# Shaping a minibinder along a β-strand of a secreted protein

The target is a secreted protein, or possibly one domain of it. Its binding site consists mostly of β-strands, with a few adjoining loop residues.

Target sequence: MGTGMRWRTATAAVTTTLAGTLGLGLMAPVAHAAGHGPCYDGRCKTTVSRPTSIKVDSHRFGFGKLRITHISSRSVKMSATTTGGARLSGSTSPGGTVRLNNLRIRVQSVSGHKAKLVLAPAS

Starting minibinder, 68 residues: MILYARYTKKKDYSSLEFFDSKGIHLKQSLEAKPKSLEEIKQLAREVAKEFGAKRLIFETKDKKELLQ

Backbone model:
């Protein structure tokens, strides 16, 4: 007899999209022009605080998006789907490096839920 | 240091992972198409040089070997 179902105030859950794009109280949304972005050539330093996608040049690296799929103090996980359909998935500890094809991603540090990433072409 | 390299061949890609003697995962290289075994071994030697490793233990599913 299952009448013990308790709905936590589901009606209140709809209101928070107002914080908008990138978190509560941020003055400037991070909006890059369509198409490329600051990491497109595979050379950038960026901080990620949640799972996200980073656009890269698919003609150079064989995939158009680097996905950061999990961030923890023990590992940062990432993936990419190549233009030929291969699904690459790798991870490393903070301080380590993942190379996907000819793109190198160094996990410089993880602090809290934020990972500092350094991208560079491998060759 | 002693560097451990683990090579795994998958249908659509290959993975080369590097660990120190304490098992800390240092690096992973993924390639959409597998390179030849000799190319993979050469990549592992380059990583060993980068880390200043005195020994490189290279492992596939079939065997472990010391690379020079």
């Amino acid at each position: 007899m299952g009448t013990g179902m308790r709905w936590r105030t589901a009606t209140a859950a709809v209101t928070t999209t107002l914080a908008g794009t990138l978190g509560l109280g941020l003055m400037a949304p991070v909006a890059h022009a369509a198409g490329h972005g600051p990491c497109y050539d595979g050379r950038c330093k960026t901080t990620v605080s949640r799972p996200t996608s980073i656009k890269v040049d698919s003609h150079r690296f064989g995939f158009g998006k680097l996905r950061i799929t999990h961030i923890s103090s023990r590992s940062v996980k990432m993936s990419a789907t190549t233009t030929g359909g291969a699904r690459l998935s790798g991870s490393t500890s903070p301080g380590g490096t993942v190379r996907l094809n000819n793109l190198r991603i160094r996990v410089q540090s993880v602090s809290g839920h934020k990972a500092k990433l350094v991208l560079a072409p491998a060759s | 240091m002693i560097l451990y390299a683990r090579y795994t061949k998958k249908k659509d890609y290959s993975s080369l992972e590097f660990f120190d003697s304490k098992g800390i995962h240092l690096k992973q290289s993924l390639e959409a198409k597998p390179k030849s075994l000799e190319e993979i071994k050469q990549l592992a030697r380059e990583v060993a040089k980068e880390f200043g490793a005195k020994r490189l233990i290279f492992e596939t599913k079939d065997k472990k070997e010391l690379l020079q």

The binder's third strand pairs with the target through backbone hydrogen bonds to target Thr97, Arg99 and Asn101, while binder side chains reach across to the target segment from Ala86 to Thr92. All structures and outcomes here come from computation, and none has been measured. Each round tests one binder mutation against the best design so far, called the reference.

## The paired strand and nearby loops

In round 1, the S29I mutation greatly boosts predicted affinity for the target. Both serine and isoleucine pack against target Arg99 from this position in the third strand. Isoleucine probably covers more of the arginine's hydrocarbon stem, and its β-branched shape suits a strand. S29I joins the reference.

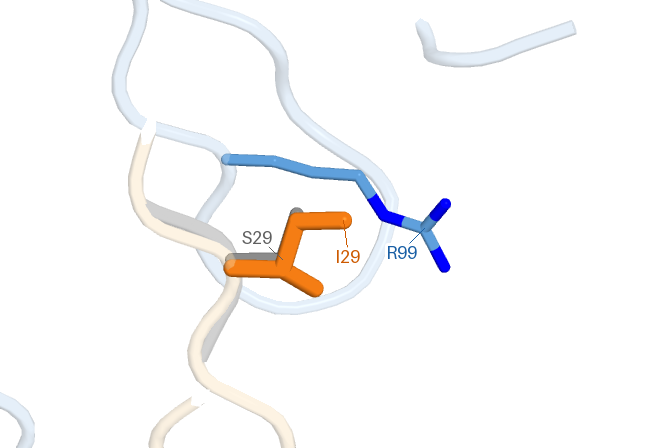
S29I beside target Arg99, with the old side chain in gray, the new one in orange and the target in blue. Dashes in these pictures mark polar contacts in a single prediction; the text goes by what most predictions agree on, which may be fewer bonds.

For the binder carrying Q28R in round 2, predicted association is strongly disfavored relative to the reference. Binder Gln28 pairs its backbone with target Thr97 and Arg99, while its side chain hydrogen-bonds to the backbone of target Ser91. The variant cannot be placed reliably, perhaps because a long, charged arginine fits poorly where the amide sits. Gln28 stays.

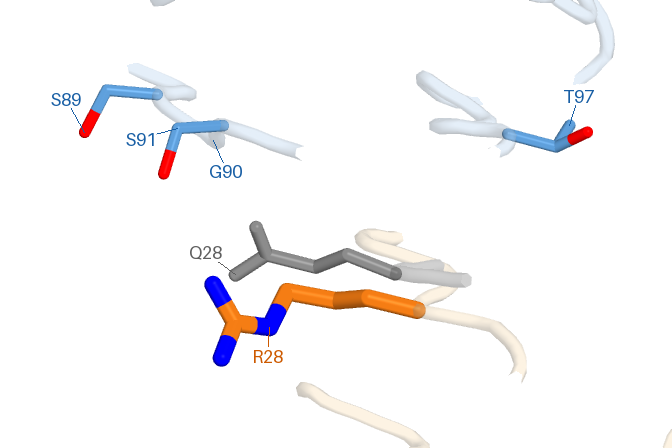
Q28R with target Ser89, Gly90, Ser91 and Thr97.

After E31H in round 3, modelled binding is far worse than that of the reference. Binder Glu31, at the end of the third strand, forms a salt bridge with target Arg99, whereas histidine only grazes target Asn101. Losing the charge pair is the likely cost, and glutamate is retained.

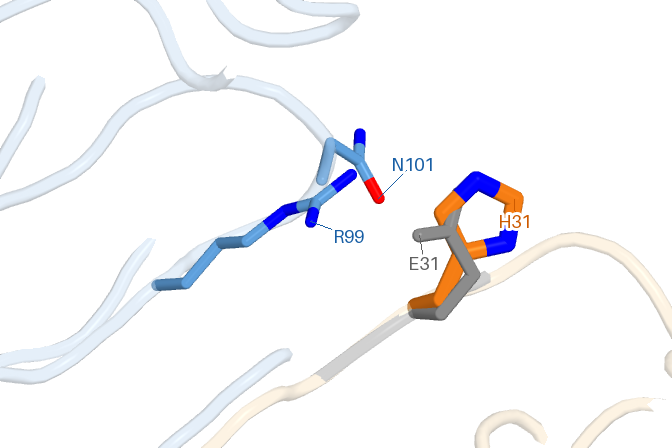
E31H with target Arg99 and Asn101.

Round 4 tests L30M, and predicted binding deteriorates sharply. Both side chains reach from the paired strand to target Leu88, Ser89 and Leu100, and the backbone bonds to target Arg99 and Asn101 persist. The contacts do not explain the drop, although flexible methionine may pay more to settle into this hydrophobic patch. Leu30 remains.

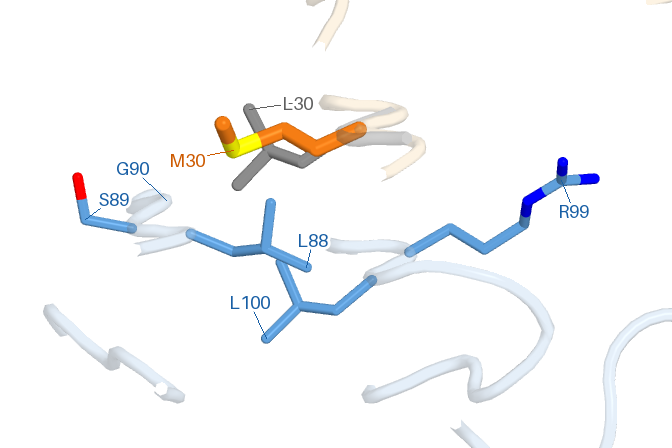
L30M among target Leu88, Ser89, Gly90, Arg99 and Leu100.

In round 5, the A32Y mutation severely compromises computed affinity. Binder Ala32, in the loop just beyond the strand, hydrogen-bonds through its backbone to target Asn101. No dependable bound arrangement emerges with tyrosine, which suggests that a bulky ring is hard to accommodate here. The mutation is dropped.

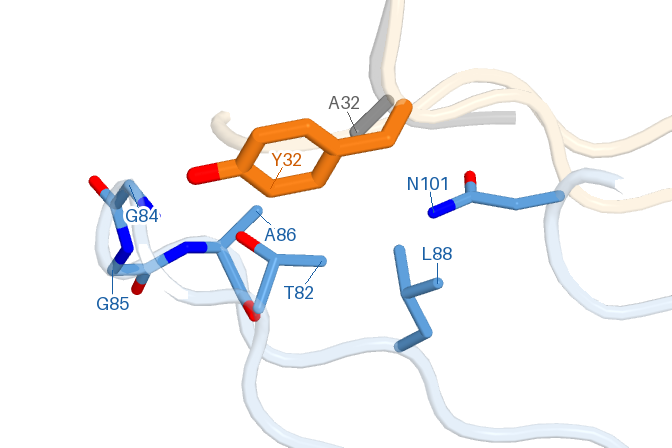
A32Y laid onto the earlier design's pose, near target Thr82, Ala86, Leu88 and Asn101.

With Y13R in round 6, association is predicted to be heavily disfavored. Binder Tyr13 extends from another loop to rest against target Arg87 and Leu88. The variant's position on the target is uncertain, but arginine plausibly removes aromatic packing and brings a like charge toward Arg87. Tyr13 is kept.

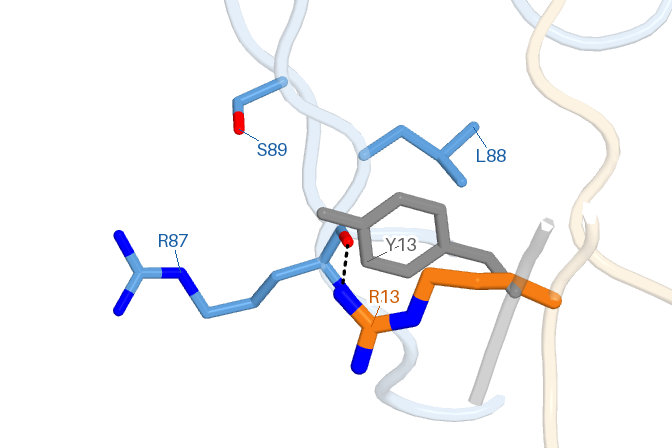
Y13R with target Arg87, Leu88 and Ser89.

## Side chains opposite target Thr97 and Arg99

After K27T in round 7, predicted binding is worse than that of the reference. Binder Lys27 lies against target Thr97. Threonine instead hydrogen-bonds to that residue's backbone, and binder His25 loses its backbone bond to target Thr92. The new polar contact may be a poor substitute for the nonpolar surface of lysine's stem. Lys27 stays.

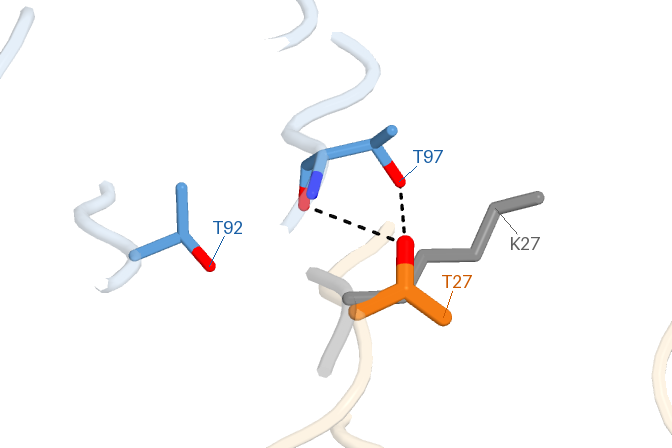
K27T with target Thr92 and Thr97.

Round 8 introduces Q28G, and modelled binding deteriorates greatly. Glycine preserves the strand pairing with target Thr97 and Arg99 but has no side chain to reach target Ser91. The backbone bond from binder His25 to target Thr92 also disappears. Together with round 2, this suggests that glutamine's particular reach and hydrogen bonding matter, and the reference keeps it.

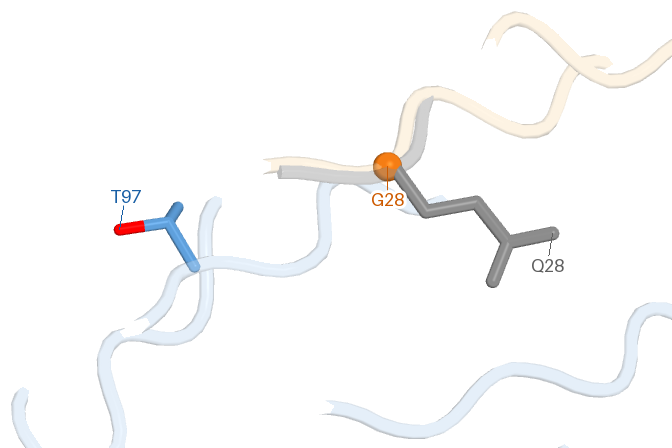
Q28G beside target Thr97, with the old binder laid onto the new pose.

In round 9, the I29Q mutation badly compromises expected affinity. Binder Ile29 rests on target Arg99, while the glutamine variant yields no trustworthy complex to inspect. Since serine and glutamine both fare poorly, nonpolar character or β-branching seems more important here than size alone. Ile29 is retained.

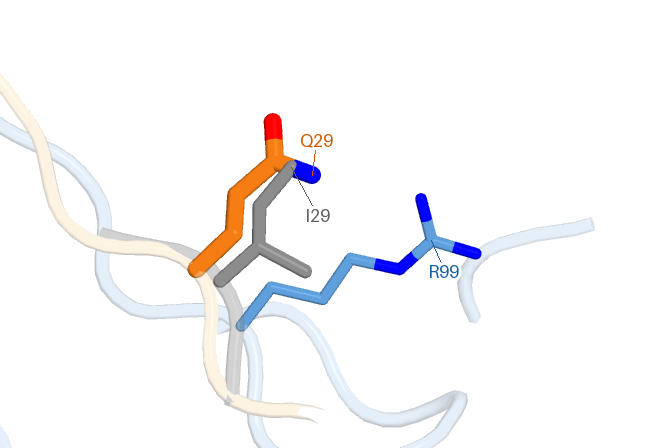
I29Q beside target Arg99.

## The loops and the strand's packing surfaces

For the binder carrying I24K in round 10, predicted association is favored over the reference. In the loop before the paired strand, isoleucine only brushes target Ser93, and lysine lightly touches both Ser93 and Pro94. Such faint contacts explain little, though a charged residue may suit this peripheral position better than a hydrophobic one. I24K is carried forward with S29I.

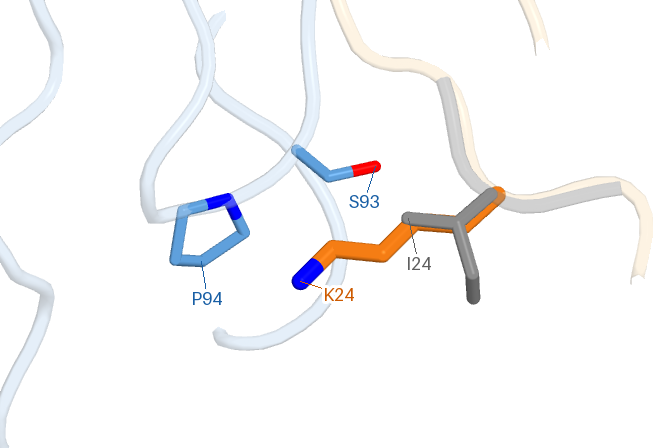
I24K with target Ser93 and Pro94.

After D12A in round 11, computed binding is worse than that of the new reference. Either residue at this loop position packs against target Ala86, but with alanine, neighboring binder Tyr13 loses contact with target Arg87. The loop may shift subtly, although the contacts do not establish a cause. Asp12 remains.

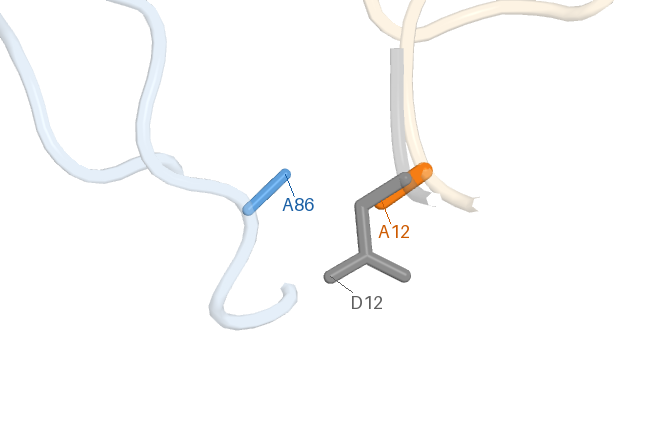
D12A beside target Ala86.

Round 12 tests K27I, and predicted binding persists essentially unchanged. Isoleucine packs against target Thr97 as lysine does, consistent with a preference for hydrocarbon contact at this strand position. Binder His25 again loses its backbone bond to target Thr92, so that loss alone is unlikely to explain rounds 7 and 8. The reference keeps Lys27.

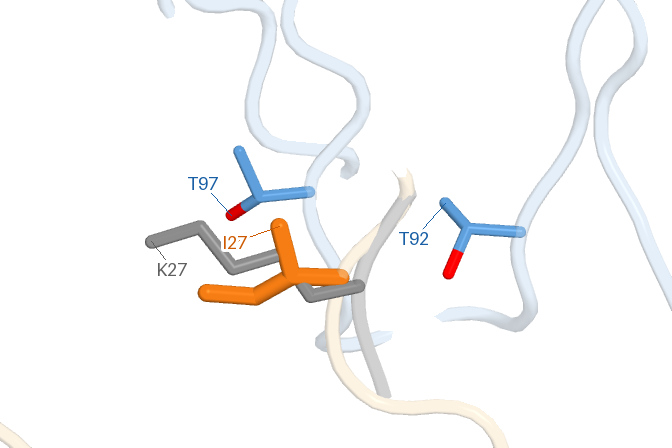
K27I with target Thr92 and Thr97.

In round 13, the D12P mutation greatly compromises modelled affinity. Contact with target Ala86 survives, but binder Lys27 now lies near the like charge of target Arg104. Proline restricts the backbone and may distort the loop, with repulsion possibly adding to the cost. It is not adopted.

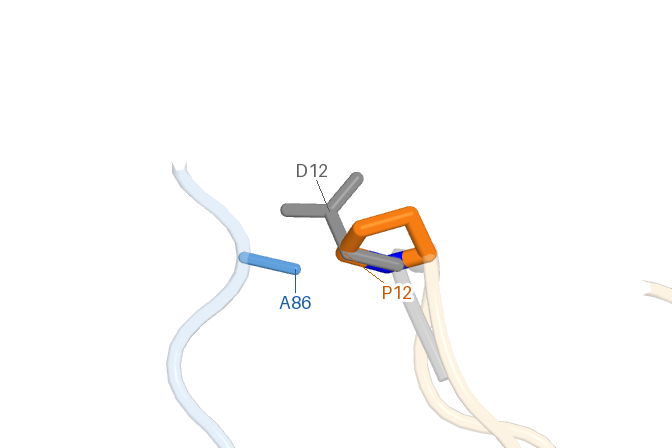
D12P beside target Ala86.

With L30I in round 14, expected association is on par with the reference. Isoleucine maintains both the strand pairing and the packing against target Leu88, Ser89 and Leu100. New hydrogen bonds join binder Asp12 to the backbone of target Arg87 and binder Tyr13 to target Ser89, without a net benefit. The patch appears to prefer either branched side chain to methionine. Leu30 stays.

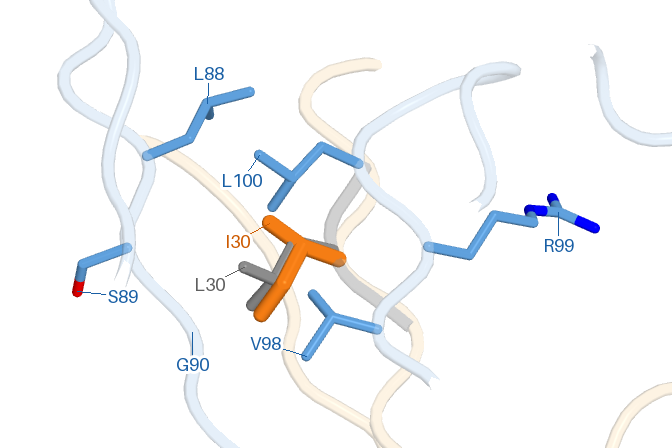
L30I among target Leu88, Ser89, Gly90, Val98, Arg99 and Leu100.

## Around target Arg99 and Ala86

After S14Y in round 15, predicted binding is better than that of the reference. Ser14, in the binder's second strand, makes no persistent target contact, whereas tyrosine just reaches target Arg99. Binder Tyr13 meanwhile loses its packing against target Arg87. The ring may shelter the interface edge or stabilize the binder's sheet, but the contacts leave the reason open. S14Y joins the reference.

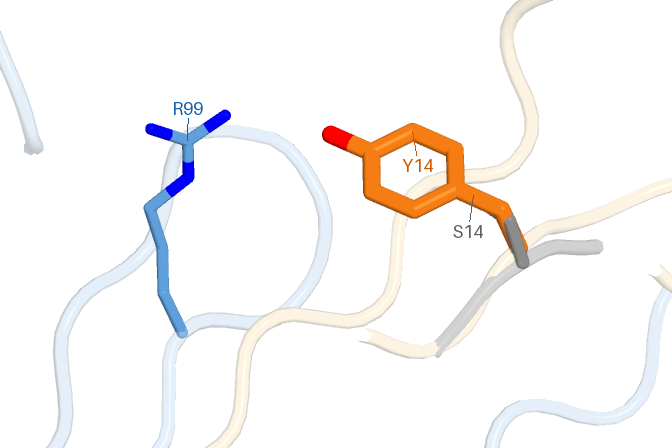
S14Y near target Arg99.

Round 16 applies E31H to this updated reference, and computed binding deteriorates. Binder Glu31 now packs against target Asn101 as well as forming its salt bridge with target Arg99. Histidine keeps the packing and adds a hydrogen bond to Asn101, which apparently cannot replace the charge pair. The penalty is smaller than in round 3, but Glu31 again stays.

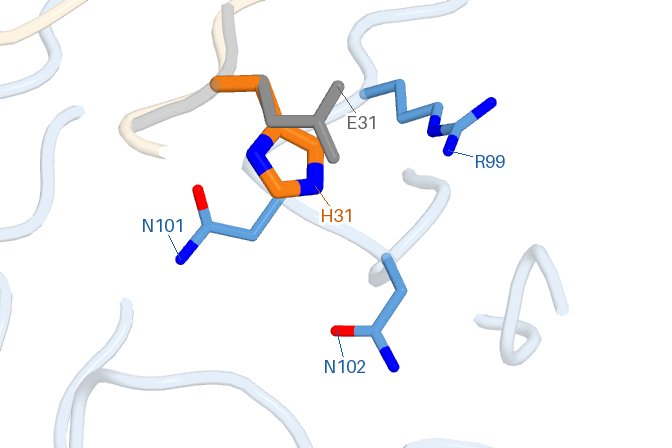
E31H with target Arg99, Asn101 and Asn102.

In round 17, the D12F mutation largely spares predicted affinity. Aspartate packs against target Ala86, while phenylalanine only skims it. Neither negative charge nor close packing therefore seems essential at this loop position, leaving alanine's penalty unexplained. Asp12 is retained.

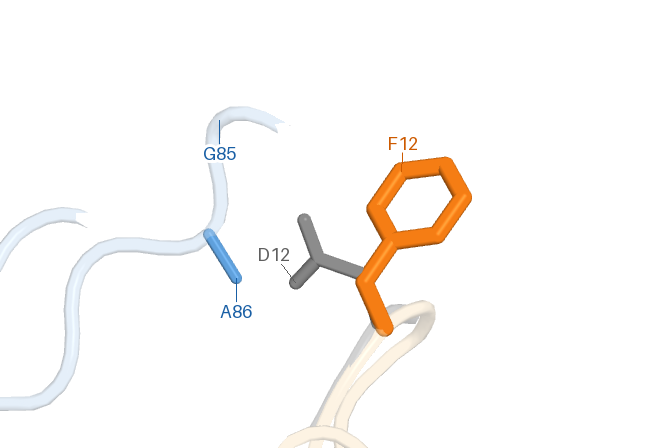
D12F with target Gly85 and Ala86.

## The assembled interface

The best design combines S14Y, I24K and S29I and is predicted to bind far better than the starting design. Its interface is modelled with confidence and includes a hydrogen bond from binder Lys24 to the backbone of target Pro94.

Final sequence: MILYARYTKKKDYYSLEFFDSKGKHLKQILEAKPKSLEEIKQLAREVAKEFGAKRLIFETKDKKELLQ

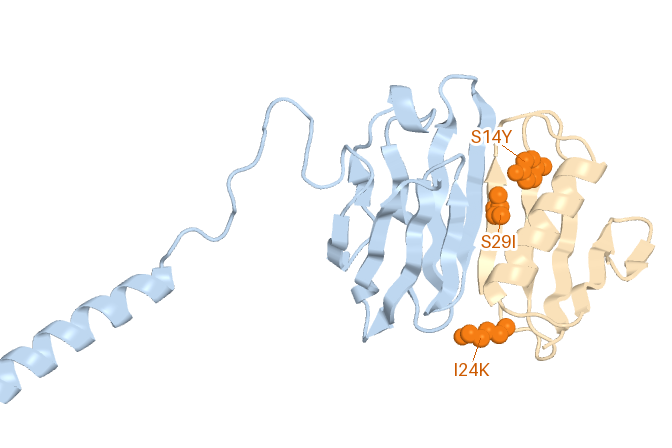
The whole final complex, with the target in pale blue, the binder in pale orange and the side chains changed by S14Y, I24K and S29I as orange spheres.

## What this target wants from a binder

The predictions favor a binder strand that pairs with target Thr97, Arg99 and Asn101 and carries closely matched side chains. Binder position 27 suits lysine or isoleucine against target Thr97, position 28 glutamine reaching target Ser91, and position 30 leucine or isoleucine against target Leu88 and Leu100. Target Arg99 is best met in two ways, by nonpolar packing from binder Ile29 and a salt bridge from binder Glu31.

Around this strand, the favored binder has tyrosines at positions 13 and 14, lysine at 24, and aspartate or phenylalanine at 12. The predictions argue against threonine at 27, glycine or arginine at 28, serine or glutamine at 29, methionine at 30 and histidine at 31. In the binder's loops, they disfavor alanine and especially proline at 12, arginine at 13, and a bulky tyrosine in place of Ala32.